# Editing a nanobody against a Bacillales DUF1259 protein

The target was a DUF1259 domain-containing protein from Bacillales.

Target sequence: MPVDVLFESLDQSGHALCLAEIALLEEEIPRFMHSIIQQGMIVSALHNHWLYTRPTVMYIHIQSVEPPINFAKKIASSFSSLSSYPVA

Starting nanobody: DVQLVESGGGLVQPGGSLRLSCAASGFTSSLYLMGWFRQAPGKEREFIGAIDLKTGITYYAVSEKGRFTISRDNSKNTLYLQMNSLRPEDTAVYYCAASSRRDFGLLERDFDYWGQGTLVTVSS

A model of the two together, with the target as the first chain:
Amino acid sequence: MPVDVLFESLDQSGHALCLAEIALLEEEIPRFMHSIIQQGMIVSALHNHWLYTRPTVMYIHIQSVEPPINFAKKIASSFSSLSSYPVA
Amino acid sequence: DVQLVESGGGLVQPGGSLRLSCAASGFTSSLYLMGWFRQAPGKEREFIGAIDLKTGITYYAVSEKGRFTISRDNSKNTLYLQMNSLRPEDTAVYYCAASSRRDFGLLERDFDYWGQGTLVTVSS
Repeated sequence: MPVDVLFESLDQSGHALCLAEIALLEEEIPRFMHSIIQQGMIVSALHNHWLYTRPTVMYIHIQSVEPPINFAKKIASSFSSLSSYPVA
Repeated sequence: DVQLVESGGGLVQPGGSLRLSCAASGFTSSLYLMGWFRQAPGKEREFIGAIDLKTGITYYAVSEKGRFTISRDNSKNTLYLQMNSLRPEDTAVYYCAASSRRDFGLLERDFDYWGQGTLVTVSS
């Protein structure tokens, strides 16, 4: 699944304010969000863009101050937590 | 022994669009990251965005999100920068850059290979 990592204020040590917006199915949110929080990242928003999608697609906004590559790895790990659990 | 060649620069009117290309050749299987920087006259080179060639994850500076999009073709040897809603302040030399480091960073010093640059001028 493609992920766009946004960042600002990249400093000389390689740290930045990192941001991501992830599209998920509504039923995927609890496990994904738990994984995000467990890894020390902040959920700054959770919402939908469209009222009439089927299935319902939700957007979770994540932020953290760290190297962007580390941020990306943590998000990828959180996606893996979804694939390790069958979804009926 | 990786070579990067940019193309697609030119003169464009404000509000216009332009797509830049970067062709990579040589030992390209060693690359982990390809991306774009730009340098306006009198300014330091600034990061625009990059793509992780192994995972497909993209990185963007927040100021450029929504107007600029990075993509690549299926061969993974050509990187594109799609620039929309161009403004005079986007006038700069645009550089393609690449890293062969597995644990790459996004600072200018973290990129091992650089193209020669392609000039984009946004003017009436």

All structures and binding effects described here were predicted by computation rather than measured.

## Round 1: T58→K and Y59→W

Relative to the starting nanobody, the first parent, T58→K with Y59→W was expected to hurt binding. K58 kept the backbone hydrogen bonds to target V3 and V5, but only rested against D4, to which threonine had hydrogen-bonded. W59 retained tyrosine's packing on target V5, P68, I69 and A72, reached F7 and bonded to the P68 backbone. Elsewhere, binder D103 lost its salt bridge to target K73. The added contacts apparently did not compensate, and neither edit was kept.

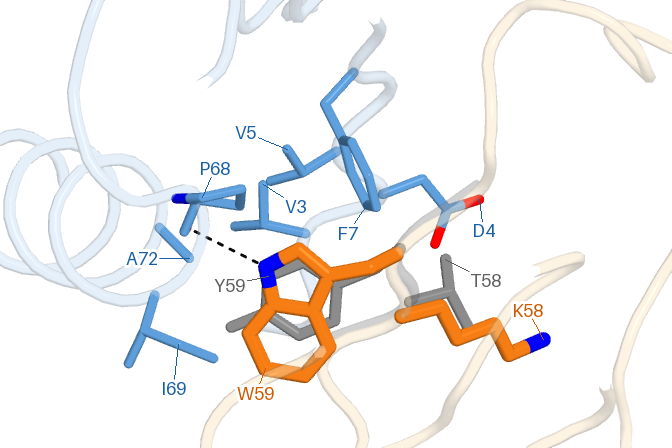
Y59→W and T58→K, with old side chains gray, new ones orange, and target V3, D4, V5, F7, P68, I69 and A72 blue. Throughout, dashed lines are the polar contacts of just the one model drawn; the text counts only contacts that most of the models share.

## Round 2: T28→I and T55→D

Predicted binding stayed about the same with T28→I and T55→D. Neither position, in CDR1 and CDR2 respectively, held a steady target contact before or after, which probably explained the indifference. The parent stayed.

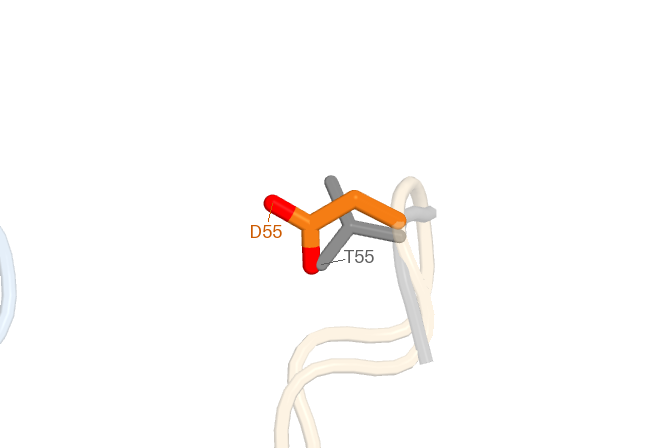
T55→D, with no target residue near enough to be drawn.

## Round 3: Y59→W and F104→V

Pairing Y59→W with F104→V was predicted to diminish binding sharply. In the parent, both rings lay against target I69, with Y59 also covering its neighbours. The variant could not be placed reliably, leaving no new contacts to inspect. Enlarging one side chain while shrinking the other may have spoiled their shared fit, and both edits were dropped.

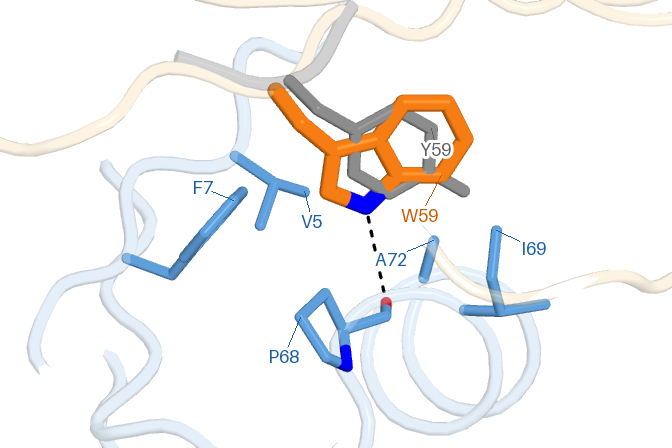
Y59→W beside target V5, F7, P68, I69 and A72.

## Round 4: T58→R and F104→Y

The modelled interface improved with T58→R and F104→Y, and this design became the parent. R58 preserved CDR2's backbone pairing with target V3 and V5, and replaced threonine's hydrogen bond to D4 with packing and a salt bridge. In CDR3, Y104 leaned on target I69 as phenylalanine had. Arginine's long, positive side chain was a natural partner for aspartate, but either edit could have supplied the gain.

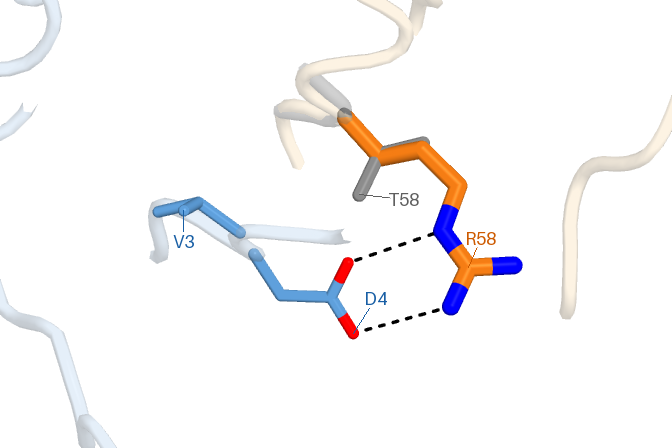
T58→R next to target V3 and D4.

## Round 5: I57→M, Y59→M and L106→W

Together, I57→M, Y59→M and L106→W were expected to hurt badly, and were discarded. The parent's I57 had touched target A72, Y59 had spanned the strand and helix, and L106 had sat on F7 and P68. No dependable binding arrangement emerged afterwards. Flexible methionine may have been a poor substitute for tyrosine's flat ring, or tryptophan too bulky at 106.

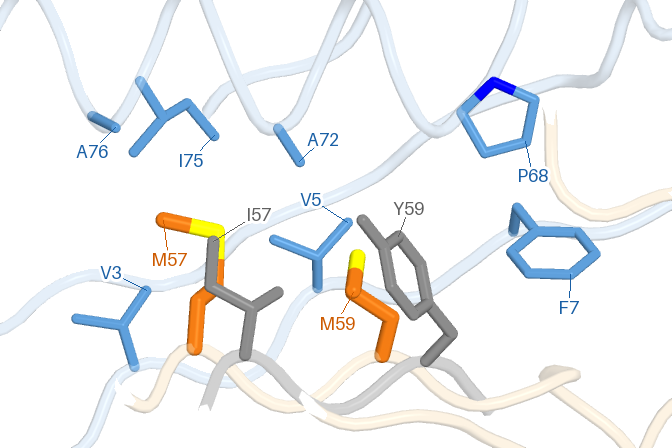
Y59→M and I57→M among target V3, V5, F7, P68, A72, I75 and A76.

## Round 6: T55→R, G105→S and L106→F

T55→R, G105→S and L106→F were predicted to boost binding, and all three passed into the new parent. F106 covered target F7 and P68 as leucine had, plausibly fitting those two rings better. S105, like glycine, made no lasting contact, while R55 came near target K73, a normally unfavorable meeting of like charges.

Binder Y59 also gained packing on target F7, and binder L107 on G14, although binder R109 lost a hydrogen bond to Q12. Tighter packing was a reasonable explanation, but no edit was isolated.

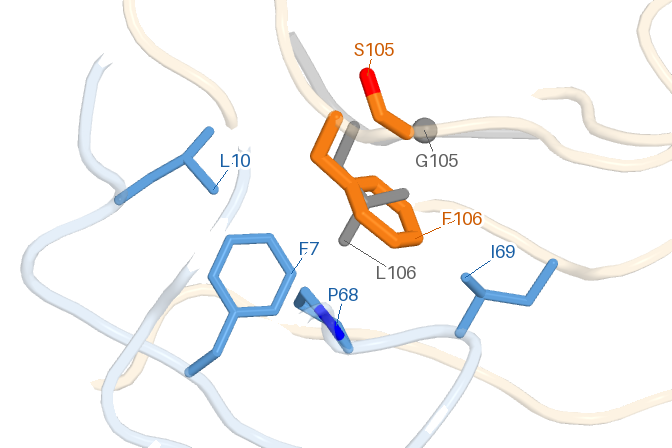
L106→F and G105→S with target F7, L10, P68 and I69.

## Round 7: I57→D and R102→E

I57→D with R102→E was expected to help, so the pair was carried forward as the parent. Where isoleucine had packed only on target A72, D57 also lay against V3 and hydrogen-bonded to its backbone. Binder position 102 merely grazed target I69 with either side chain. The new bond may have secured CDR2, and the added negative charge may have suited the surroundings of target K73.

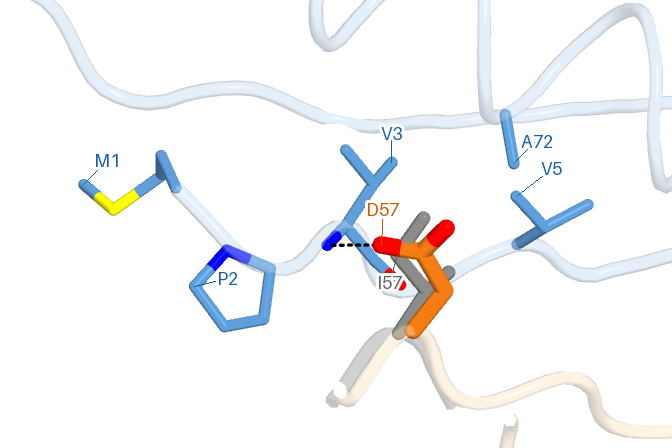
I57→D near target M1, P2, V3, V5 and A72.

## Round 8: R58→K and L107→N

R58→K and L107→N left predicted binding essentially unchanged, and the parent stood. K58 kept the backbone pairing but lost the packing and salt bridge with target D4. N107 stayed on target L10 and exchanged contact with Q12 and G14 for a hydrogen bond to the D11 backbone. Either that bond offset the losses, or the salt bridge mattered less than it appeared to.

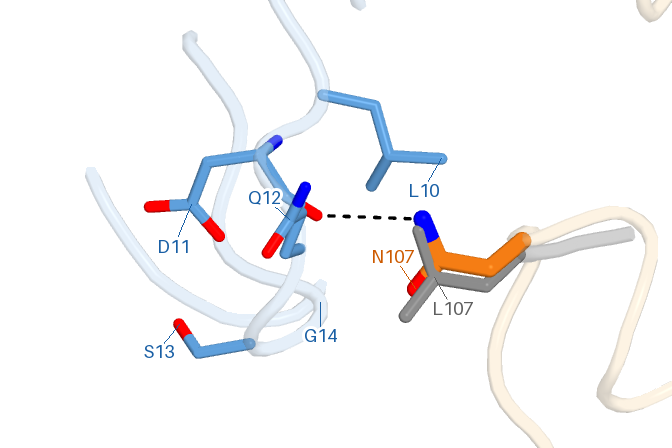
L107→N along the target loop from L10 to G14.

## Round 9: Y104→M and F106→T

With Y104→M and F106→T, the modelled interface deteriorated severely, and neither edit survived. M104 still met target I69, but T106 held only F7 and no longer reached P68. Binder R55 also lost its packing on target K73, and binder L107 on Q12. Small, polar threonine probably left the hydrophobic patch underfilled, though losing the ring at 104 could have contributed.

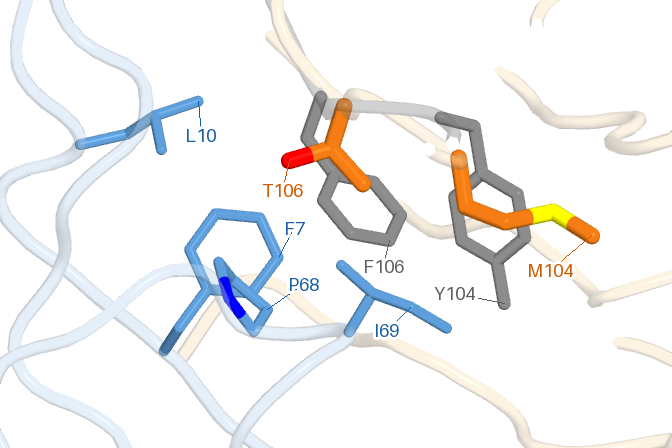
F106→T and Y104→M facing target F7, L10, P68 and I69.

## Round 10: R55→Q, G56→Y and Y59→Q

R55→Q, G56→Y and Y59→Q were predicted to diminish binding greatly, so the parent was retained. Q55 lost target K73, and Y56 lost glycine's faint touch on P2. Q59 abandoned tyrosine's whole hydrophobic patch, instead lying on target V3 and forming backbone hydrogen bonds with D4 and V5.

The nanobody shifted: its R58 moved onto target A72 and its Y60 onto V5 and P68, while its D57 let go of V3 and A72. Removing an aromatic anchor or crowding the glycine position could have caused this slip.

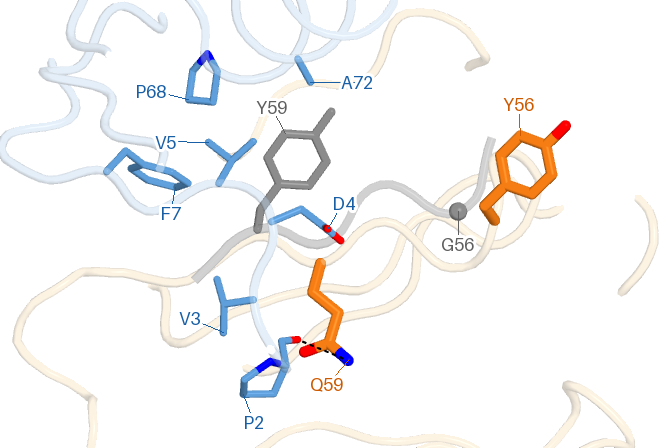
Y59→Q and G56→Y with target P2 to V5, F7, P68 and A72.

## Round 11: R55→F and Y104→E

The pair R55→F and Y104→E was expected to hurt and was set aside. F55 gave up target K73 and only brushed P2, while E104 scarcely reached I69. Binder F106 picked up contact with target I69, but binder L107 lost G14. A carboxylate was probably poor cover for isoleucine, although the edit at 55 could have shared the blame.

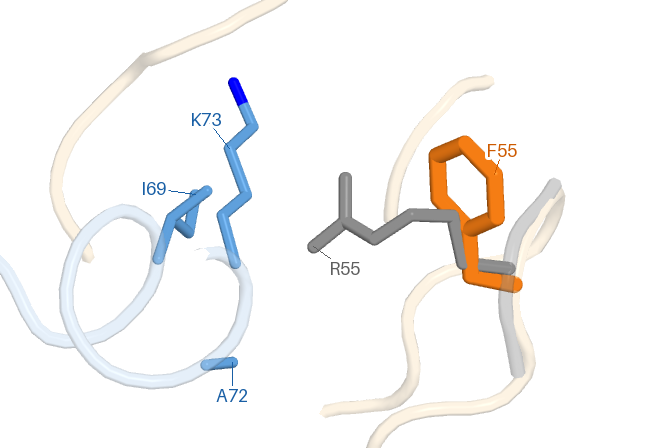
R55→F shown with target I69, A72 and K73.

## Round 12: R55→L and L107→E

The modelled interface deteriorated after R55→L and L107→E, and the parent remained. L55 traded packing on target K73 for a glancing contact with P2. E107 kept target L10 but lost Q12 and G14, and binder D57 came off A72. Thinner contact with both the target's helix and its loop likely accounted for the decline.

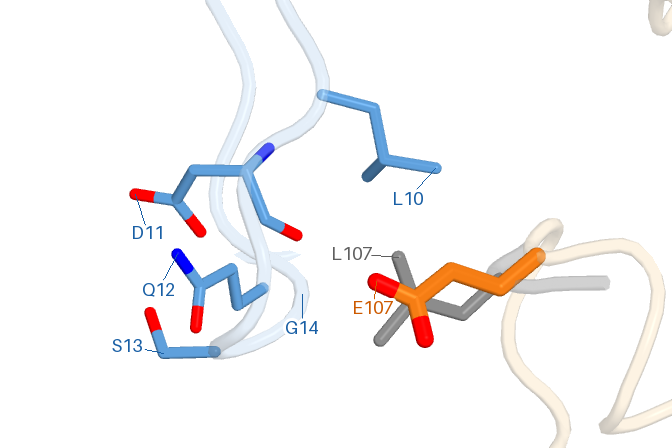
L107→E beside target L10, D11, Q12, S13 and G14.

## Round 13: R58→K and L107→I

Little change in binding was predicted for R58→K with L107→I, and they were not adopted. Lysine again kept the backbone bonds without engaging target D4. I107 left target L10 and lay along Q12, S13 and G14, while binder R109 lost its bond to the Q12 backbone. This suggested that the D4 salt bridge was dispensable and that the loop accepted more than one packing arrangement.

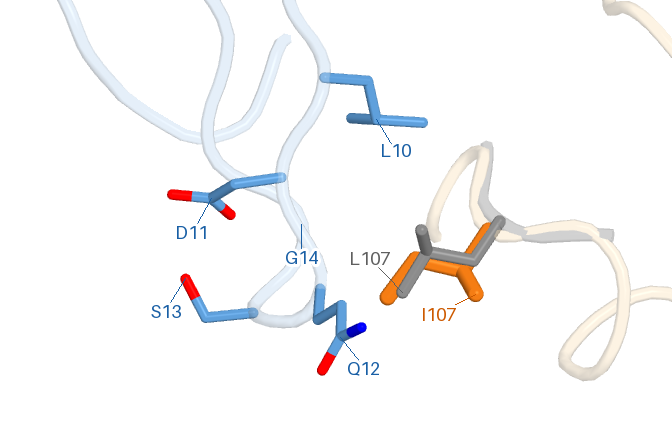
L107→I against target loop residues L10 to G14.

## Round 14: R55→Y and Y104→N

R55→Y plus Y104→N was predicted to diminish binding, leaving the parent in place. Y55 lost target K73 and just skimmed P2, and N104 retained only a trace of the I69 contact. Binder F106 again reached target I69, but binder D57 lost its packing on V3 and A72, and binder Y59 on F7. As in round 11, a smaller polar residue seemed ill suited to 104, though R55 was removed both times.

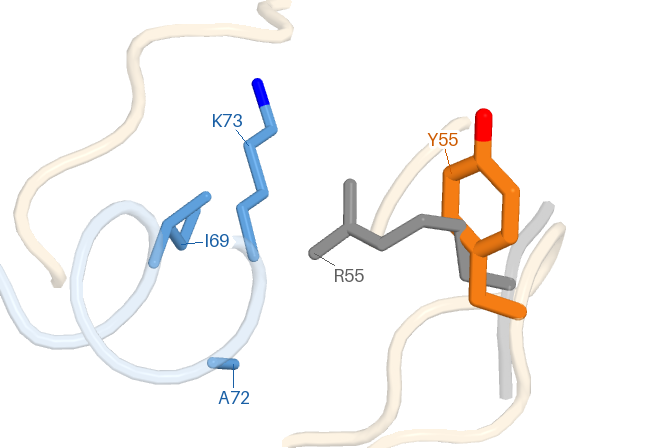
R55→Y and target helix residues I69, A72 and K73.

## Round 15: R55→N, L107→D and R109→M

Combining R55→N, L107→D and R109→M was expected to hurt, and none was kept. N55 left target K73 for a faint touch on P2, D107 hardly met even L10, and M109 lost arginine's hydrogen bonds to Q12. Binder D57 also stopped packing on target V3 and A72. Aspartate lacked leucine's nonpolar surface and methionine lacked arginine's donors, which probably loosened CDR3's hold on the loop.

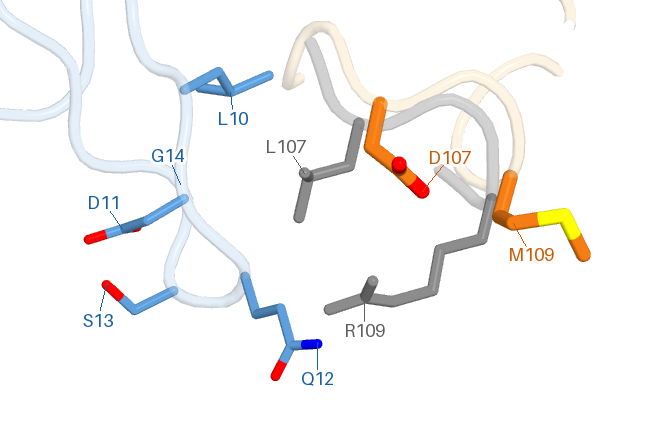
L107→D and R109→M by target residues L10 to G14.

## Round 16: Y59→W and F106→Y

Y59→W with F106→Y was predicted to diminish binding steeply, and the parent was unchanged. Both original rings had rested on target F7 and P68, whereas the variant yielded no trustworthy complex. Enlarging both may have overcrowded that patch. Every design containing W59 had fared worse than its parent, though the edit was never made alone.

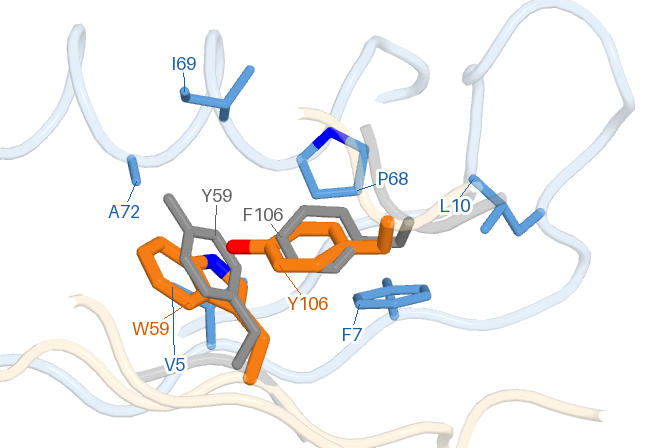
Y59→W and F106→Y around target V5, F7, L10, P68, I69 and A72.

## Round 17: Y59→S and D103→W

The modelled interface deteriorated drastically with Y59→S and D103→W, and both were rejected. Y59 had covered target V5, F7, P68, I69 and A72, while D103 had only skirted I69 and N70. The variant's placement was too uncertain to read contacts from. Serine probably could not fill the ring's space, although a bulky W103 might also have interfered.

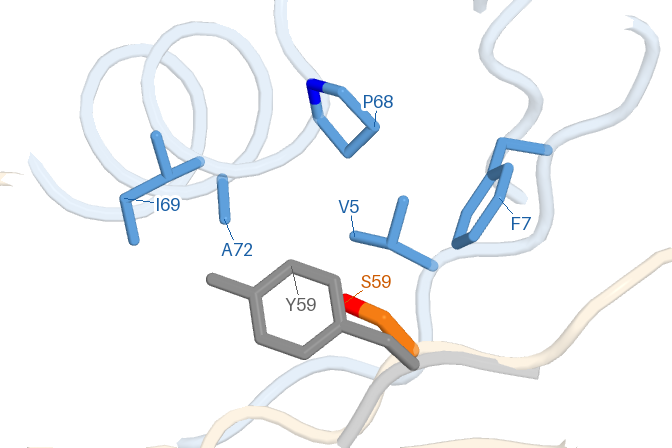
Y59→S amid target V5, F7, P68, I69 and A72.

## The resulting design and what the target wants

The best design came from round 7 and carried T55→R, I57→D, T58→R, R102→E, F104→Y, G105→S and L106→F. It was predicted to bind far better than the start, with a confidently modelled interface.

Final sequence: DVQLVESGGGLVQPGGSLRLSCAASGFTSSLYLMGWFRQAPGKEREFIGAIDLKRGDRYYAVSEKGRFTISRDNSKNTLYLQMNSLRPEDTAVYYCAASSREDYSFLERDFDYWGQGTLVTVSS

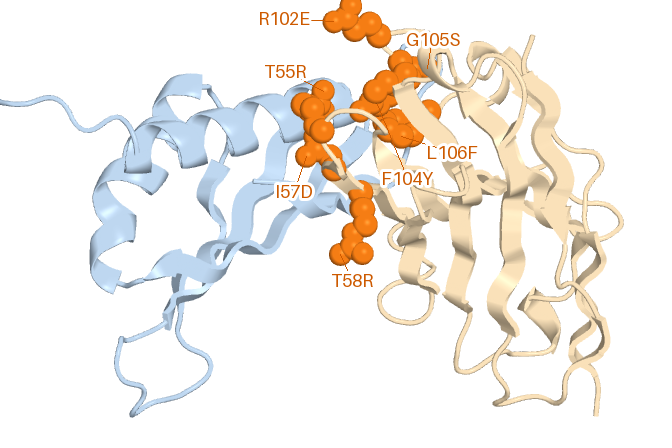
The whole final complex, with the target pale blue, the binder pale orange and the side chains changed from the start as orange spheres.

The predictions favored a binder that paired its backbone, through R58, Y60 and V62, with the target strand at V3, V5 and F7. Framework F47 and K65 added packing on target F7 and L6, respectively. On the hydrophobic surface between strand and helix, the preferred binder residues were aromatic: tyrosine at 59, phenylalanine at 106, and a ring at 104 over target I69.

Around that core, the predictions favored binder D57 bonding to the target V3 backbone, R55 lying against target K73, and R109 bonding to target Q12, though none was tested alone. Binder position 58 tolerated arginine or lysine, and 107 accepted leucine, isoleucine or asparagine.

The features to avoid, judging from combined edits, were replacing Y59, putting threonine or a ring larger than phenylalanine at 106, removing the ring at 104, and placing an acid at 107.